The target is an XRE family transcriptional regulator from Bacillota.

Target sequence: MKNNQMEIKLKEIMDKQGMTIDELKRNVQIDPVLLDGMYNEGLFDDTKVGVQTISELMIALNISKINELVPKVK

Starting nanobody, numbered sequentially along the chain: QVQLVESGGALVQPGGSLRLSCAASGFTVEPQIIRWYRQAPGKEREWVAGMYGILGRTSYEDSVKGRFTISRDDARNTVYLQMNSLKPEDTAVYYCNVFLDRQYWGQGTQVTVSS

Here is the predicted structure of the unmutated complex.
């Protein structure tokens, strides 16, 4: 029943980098409500969050492998 | 050995300008997340500006946007913070930061904006 929900390690990566949610919001073009949800819950709805949003986060976090951010993607 | 060395901090009058430098060694700045932070007396260190990755996307804290500019000179392996229209509330120690395997910090450079 949770087929649309995907794990995202956003908070864990940000904590390691010392990046706050406020800093991230200024660095990306993502709906701030959506970003807050991903940050606080560690989940996203894969029918509402697509490749462009994930790519934007990877650029802002300077990561090159999608499975570091979204561990169940192959 | 990773090292960051800030310089350029000074005493200036309100409305003045300064250019801070962060000379990096032990790594190449171009592909990295490089940030400027500042810490005023009795306050927590706060993020000011960042340059993110090889594309060099920049972002700024709201109170400095339009007045401060982060840039880098890849040939000199150096990051800059150009600070214009300085205000007394900009008074702080300014720190350069890089994230590699962990966060690394410089020693800081004092900026004082006072009449």

All structures and binding outcomes here are computer predictions, not measurements.

The first step changes Tyr52 to Ile and Gly53 to Leu in the binder's CDR2. Tyr52 lies against the target's Met19, Glu23 and Asn27 and hydrogen-bonds to Glu23, while Gly53 grazes the target's Asn62. Computed binding goes down sharply, and the starting sequence remains the working design. The variant cannot be placed reliably on the target. Lost tyrosine contacts or crowding where the glycine stood could be responsible, but the two effects cannot be separated.

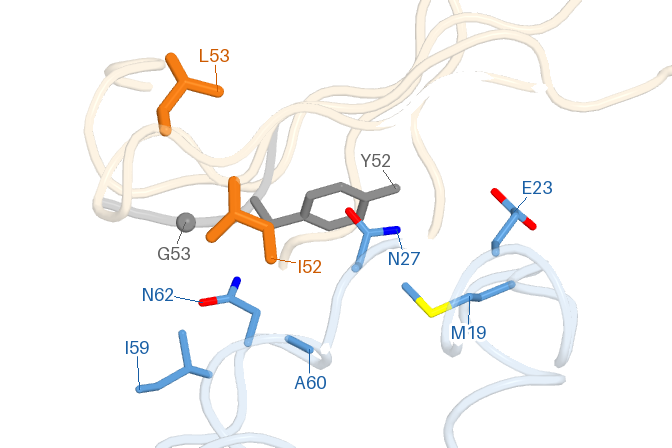
Tyr52 to Ile and Gly53 to Leu, with old side chains in gray, new ones in orange, and target residues including Met19, Glu23, Asn27 and Asn62 in blue. These views use one predicted model apiece and draw its polar contacts as dashes; some don't hold up in repeat predictions, and the text doesn't count them.

The next step pairs Gly53 to Pro with Arg57 to Tyr. Gly53 sits by the target's Asn62; Arg57, also in CDR2, rests on the target's Asn27, hydrogen-bonds to its backbone and forms a salt bridge with target Glu56. The pair is far inferior by the score. No dependable complex emerges. Both variants so far replace Gly53, so the loop may need glycine's flexibility, though neither isolates that change.

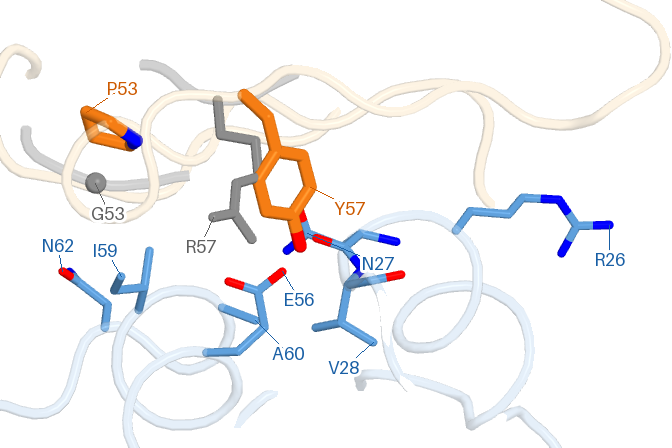
Gly53 to Pro and Arg57 to Tyr, laid onto the earlier pose near target Asn27, Glu56 and Asn62.

Thr58 to Ile alters a CDR2 residue that has no lasting contact with the target. Computed binding goes up, and Ile58 joins the working design. Isoleucine makes no lasting contact either, so the contacts do not explain the gain. It keeps threonine's beta branching while adding hydrophobic surface, which might steady the strand carrying its neighbours.

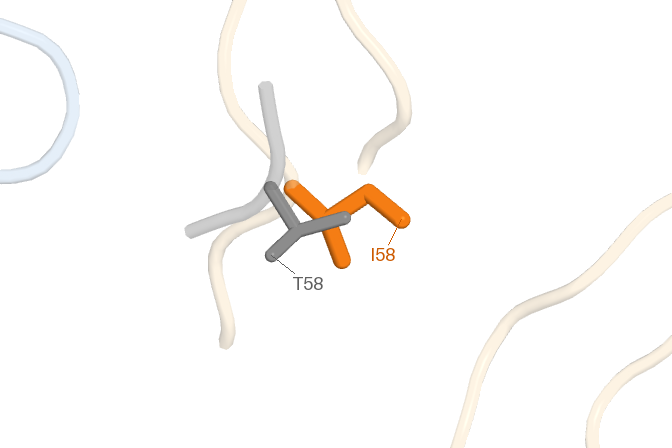
Thr58 to Ile, with no target residue close enough to draw.

In CDR3, Phe99 to Tyr adds a hydroxyl to a ring that leans on the target's Lys16 and Gln17. The score is essentially unchanged, and Phe99 stays. Tyrosine meets the same residues, suggesting that the ring does the work and the hydroxyl adds little.

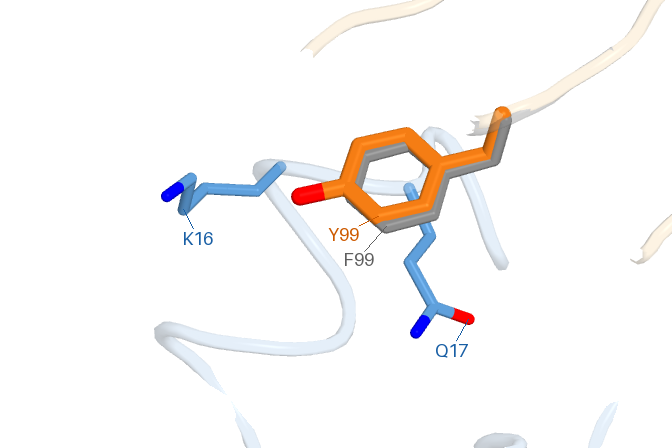
Phe99 to Tyr beside target Lys16 and Gln17.

Gln103 to Leu replaces a CDR3 side chain that lies against the target's Gln17. This variant is inferior by a wide margin. Its position on the target is uncertain, leaving no new contacts to inspect. A polar amide may suit the neighbourhood of Gln17 better than a branched hydrocarbon does.

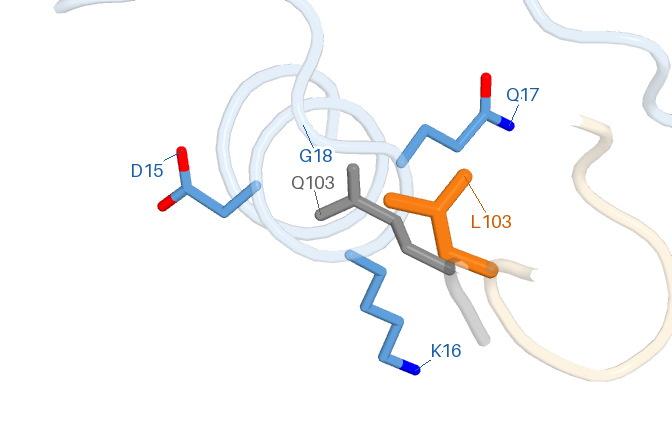
Gln103 to Leu near target Asp15, Lys16, Gln17 and Gly18.

Arg57 to Lys keeps the positive charge at a position that, in the working design, touches the target's Asn27 and hydrogen-bonds to its backbone. Computed binding goes down steeply, so arginine is retained. Lysine reproduces those interactions, which leaves the loss unexplained by contacts. Positive charge alone is evidently insufficient, and the side chain's shape or its effect on the loop may matter more.

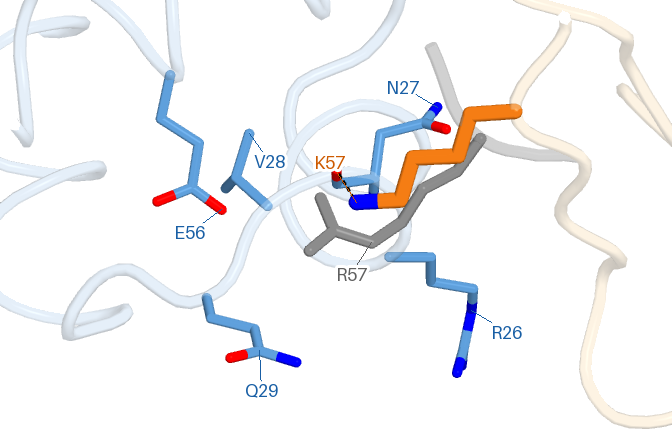
Arg57 to Lys near target Arg26, Asn27 and Glu56.

A step in CDR1 combines Glu30 to Ser with Ile34 to Lys. Neither original residue touches the target consistently. The result is superior by the score, and both substitutions are carried forward alongside Ile58. The new residues also lack steady contacts, while the binder's Arg35 and Tyr37 lose their hydrogen bonds to the backbone of target Gly18. Those bonds appear dispensable, but the contacts offer no reason for the improvement, and neither substitution can be credited alone.

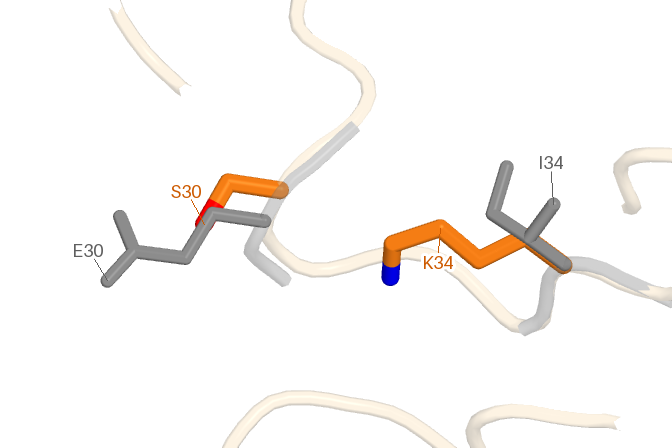
Glu30 to Ser and Ile34 to Lys, with no target residue within drawing range.

Phe99 to Leu exchanges the ring against the target's Lys16 and Gln17 for a smaller aliphatic group. A large fall in computed binding follows, and the substitution is dropped. The prediction settles on no trustworthy arrangement. Since tyrosine is tolerated here, the likely requirement is a broad, flat aromatic face for those long target side chains to lie against.

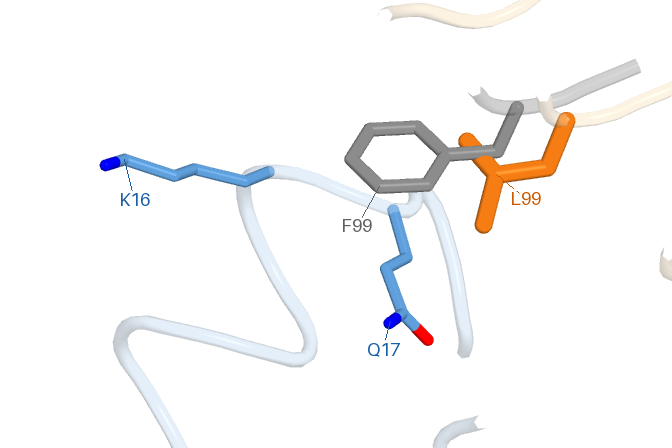
Phe99 to Leu beside target Lys16 and Gln17.

Arg57 to Asp shortens and reverses the charge of the residue that contacts the target's Asn27 and its backbone. By the score, it is far inferior to the working design. No reliable binding geometry is found. Aspartate's side chain cannot donate a hydrogen bond to a backbone carbonyl, and it plausibly gives up arginine's packing without offering anything in return.

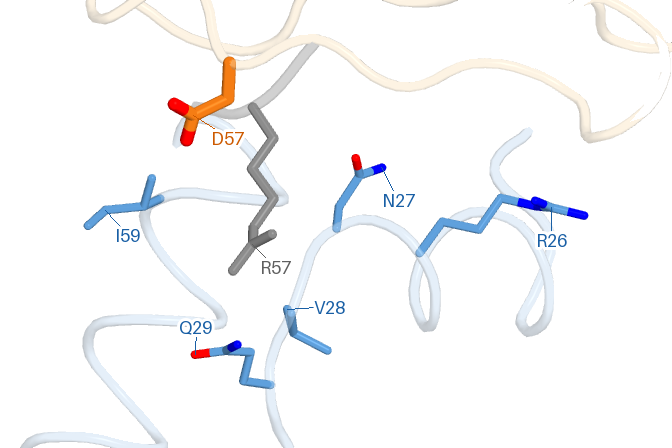
Arg57 to Asp, laid onto the earlier pose near target Arg26, Asn27 and Val28.

Tyr52 to Arg comes together with Gln103 to Ile. The tyrosine covers the target's Met19, Glu23 and Asn27, and the glutamine meets its Gln17. Computed binding goes far down, and neither is kept. Arginine could in principle pair with Glu23, but the modelled complex is too uncertain to show this. Given the earlier result with Leu103, the hydrophobic replacement of Gln103 might be enough to cause the loss.

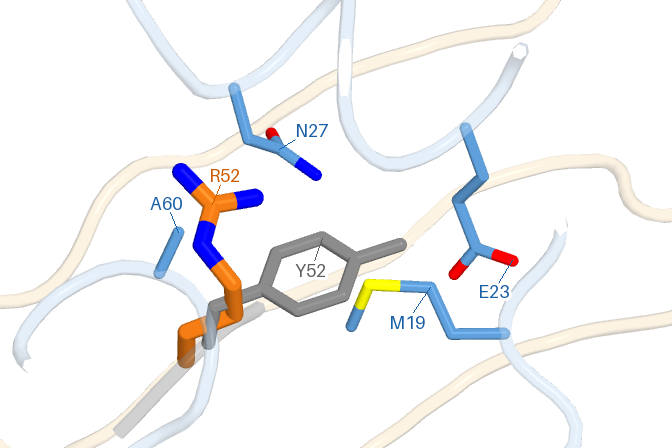
Tyr52 to Arg, laid onto the earlier pose near target Met19, Glu23, Asn27 and Ala60.

Another step joins Tyr52 to Lys with Phe99 to Leu, changing the aromatic residues that face the target's Glu23 region and its Lys16 and Gln17, respectively. The combination proves greatly inferior by the score. It has no well-defined placement on the target. Leu99 causes a large loss by itself, so little can be inferred about Lys52.

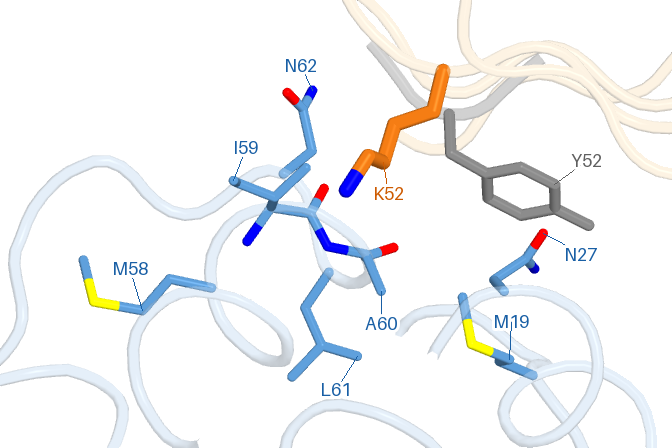
Tyr52 to Lys, laid onto the earlier pose near target Met19, Asn27, Ala60 and Asn62.

Ile54 to Leu moves the branch point of a CDR2 side chain that only brushes the target's Asn62. Computed binding holds about level, and the working design keeps Ile54. Leucine has no persistent target contact, consistent with a peripheral position where the original touch contributes little.

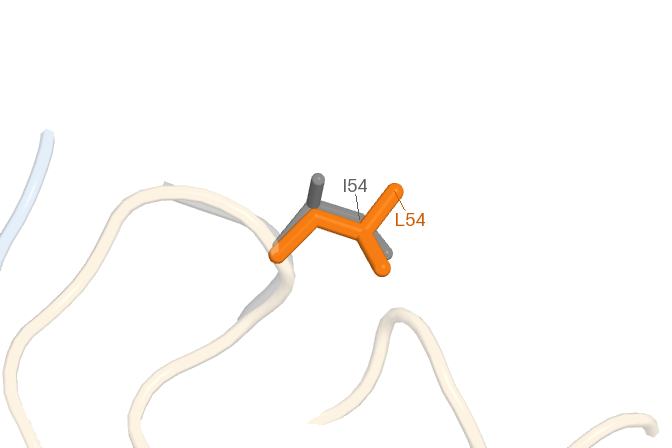
Ile54 to Leu, with no target residue near enough to show.

Tyr52 to Ser keeps a hydroxyl on a much shorter side chain, in place of the ring that spans the target's Met19, Glu23 and Asn27. Computed binding goes down heavily, leaving the working design as it is. Serine only skims the target's Asn27, Ile59 and Ala60. Nearby, the binder's Ser59 loses its hydrogen bond to Asn27 and settles against target Arg26, while the backbone of binder Tyr60 loses its hydrogen bond to that arginine. Serine is probably too small to fill the site, and the disturbance seems to spread along the strand.

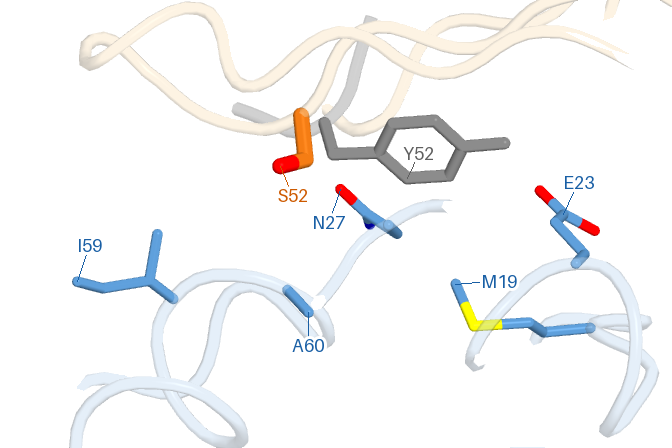
Tyr52 to Ser among target Met19, Glu23, Asn27, Ile59 and Ala60.

Gly56 to Val in CDR2 and Asp101 to Trp in CDR3 enlarge residues that lightly touch the target's Ile59 and Lys16, respectively. The variant is much inferior by the score and is set aside. Its binding mode is unresolved. Valine may strain a turn suited to glycine, or tryptophan may disturb CDR3, but this step cannot distinguish them.

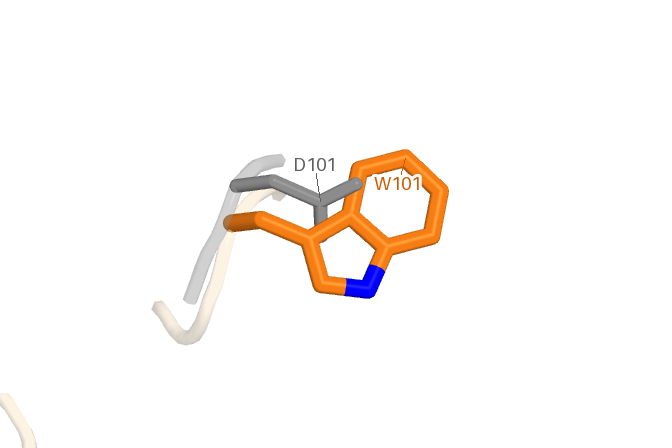
Asp101 to Trp, with no target residue close enough to appear.

Tyr52 to Ile is next combined with Arg57 to Pro. The tyrosine contacts the target's Met19, Glu23 and Asn27, with a hydrogen bond to Glu23; the arginine lies on Asn27 and bonds to its backbone. Computed binding goes up, and both substitutions enter the working design. Ile52 now sits against a different patch, the target's Ala60 and Asn62, while Pro57 stays on Asn27 without the hydrogen bond. Proline's constrained backbone may shape CDR2 so that isoleucine fits this patch. Ile52 also appears in the far inferior first variant, with Leu53 and an earlier background, so its value seems to depend on context, and the gain belongs to the pair.

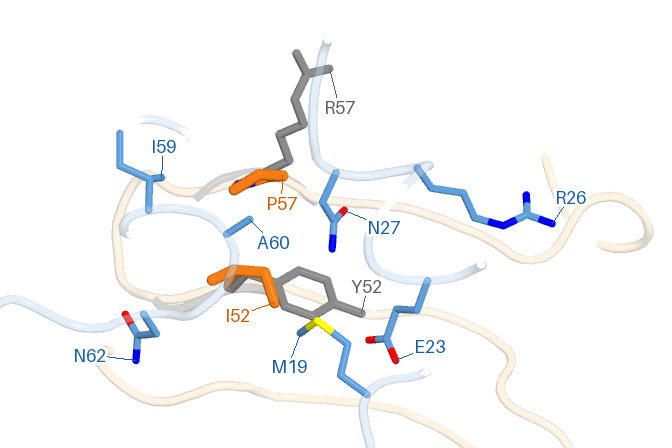
Tyr52 to Ile and Arg57 to Pro near target Met19, Glu23, Asn27, Ala60 and Asn62.

Pro57 to Asn and Ser59 to Thr then alter the CDR2 residues around the target's Asn27, which proline rests against and serine hydrogen-bonds to. This pair is far inferior by the score and is not adopted. Asn57 scarcely reaches Asn27, and Thr59 presses against target Arg26 and Asn27 without the hydrogen bond. A looser loop, the missing bond or both could account for the drop.

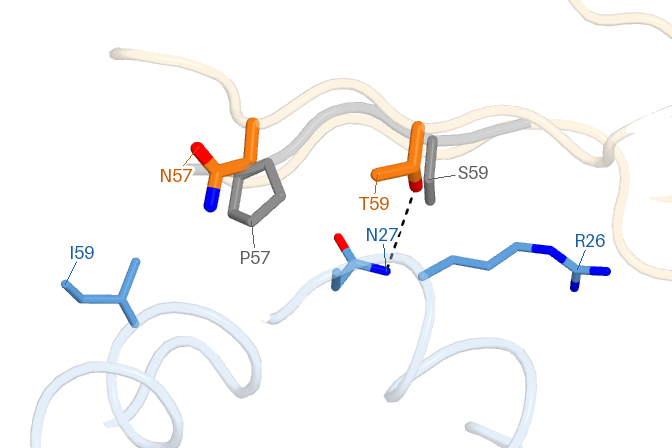
Pro57 to Asn and Ser59 to Thr near target Arg26, Asn27 and Ile59.

The best design overall carries Glu30 to Ser, Ile34 to Lys, Tyr52 to Ile, Arg57 to Pro and Thr58 to Ile. It is far superior to the start by the score, and its interface is predicted with confidence.

Final sequence: QVQLVESGGALVQPGGSLRLSCAASGFTVSPQIKRWYRQAPGKEREWVAGMIGILGPISYEDSVKGRFTISRDDARNTVYLQMNSLKPEDTAVYYCNVFLDRQYWGQGTQVTVSS

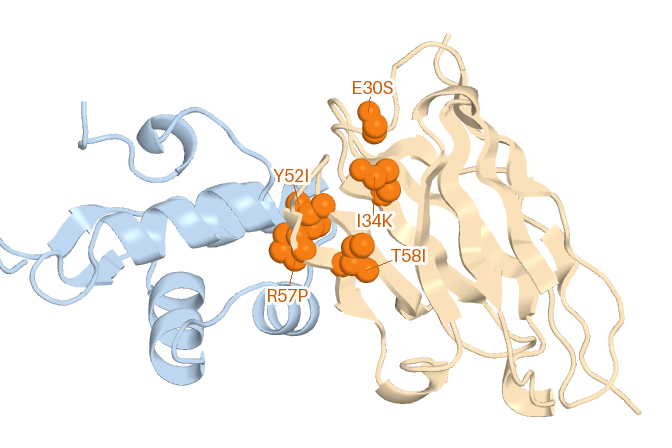
The whole final complex, with the target in pale blue, the binder in pale orange and side chains that differ from the start as orange spheres.

The predictions favor a binder with an aromatic ring, Phe or Tyr, at position 99 against the target's Lys16 and Gln17, and glutamine at 103 beside Gln17. In CDR2 they favor Ile52 together with Pro57, giving nonpolar packing against the target's Ala60, Asn62 and Asn27, with the small hydroxyl side chain of Ser59 bonded to Asn27. Ile58 and the pair of Ser30 and Lys34 help without steady target contact.

The rest of the modelled interface is never varied, so its importance is inferred from structure alone. The binder's Arg35 forms a salt bridge with target Glu23 and bonds to the backbone of target Gln17. Framework Trp47 hydrogen-bonds to Glu23 and lies against target Arg26, which is also held by the binder's Asp62 and the backbone of its Tyr60. The binder's Pro31 backbone and Ile33 engage target Asn62.

The predictions disfavor leucine at binder positions 99 and 103, serine at 52, and lysine or aspartate at 57. Replacing Gly53 or Gly56, putting a positive charge at 52 or tryptophan at 101, and introducing Asn57 with Thr59 also accompany large computed losses, although that evidence comes only from paired substitutions.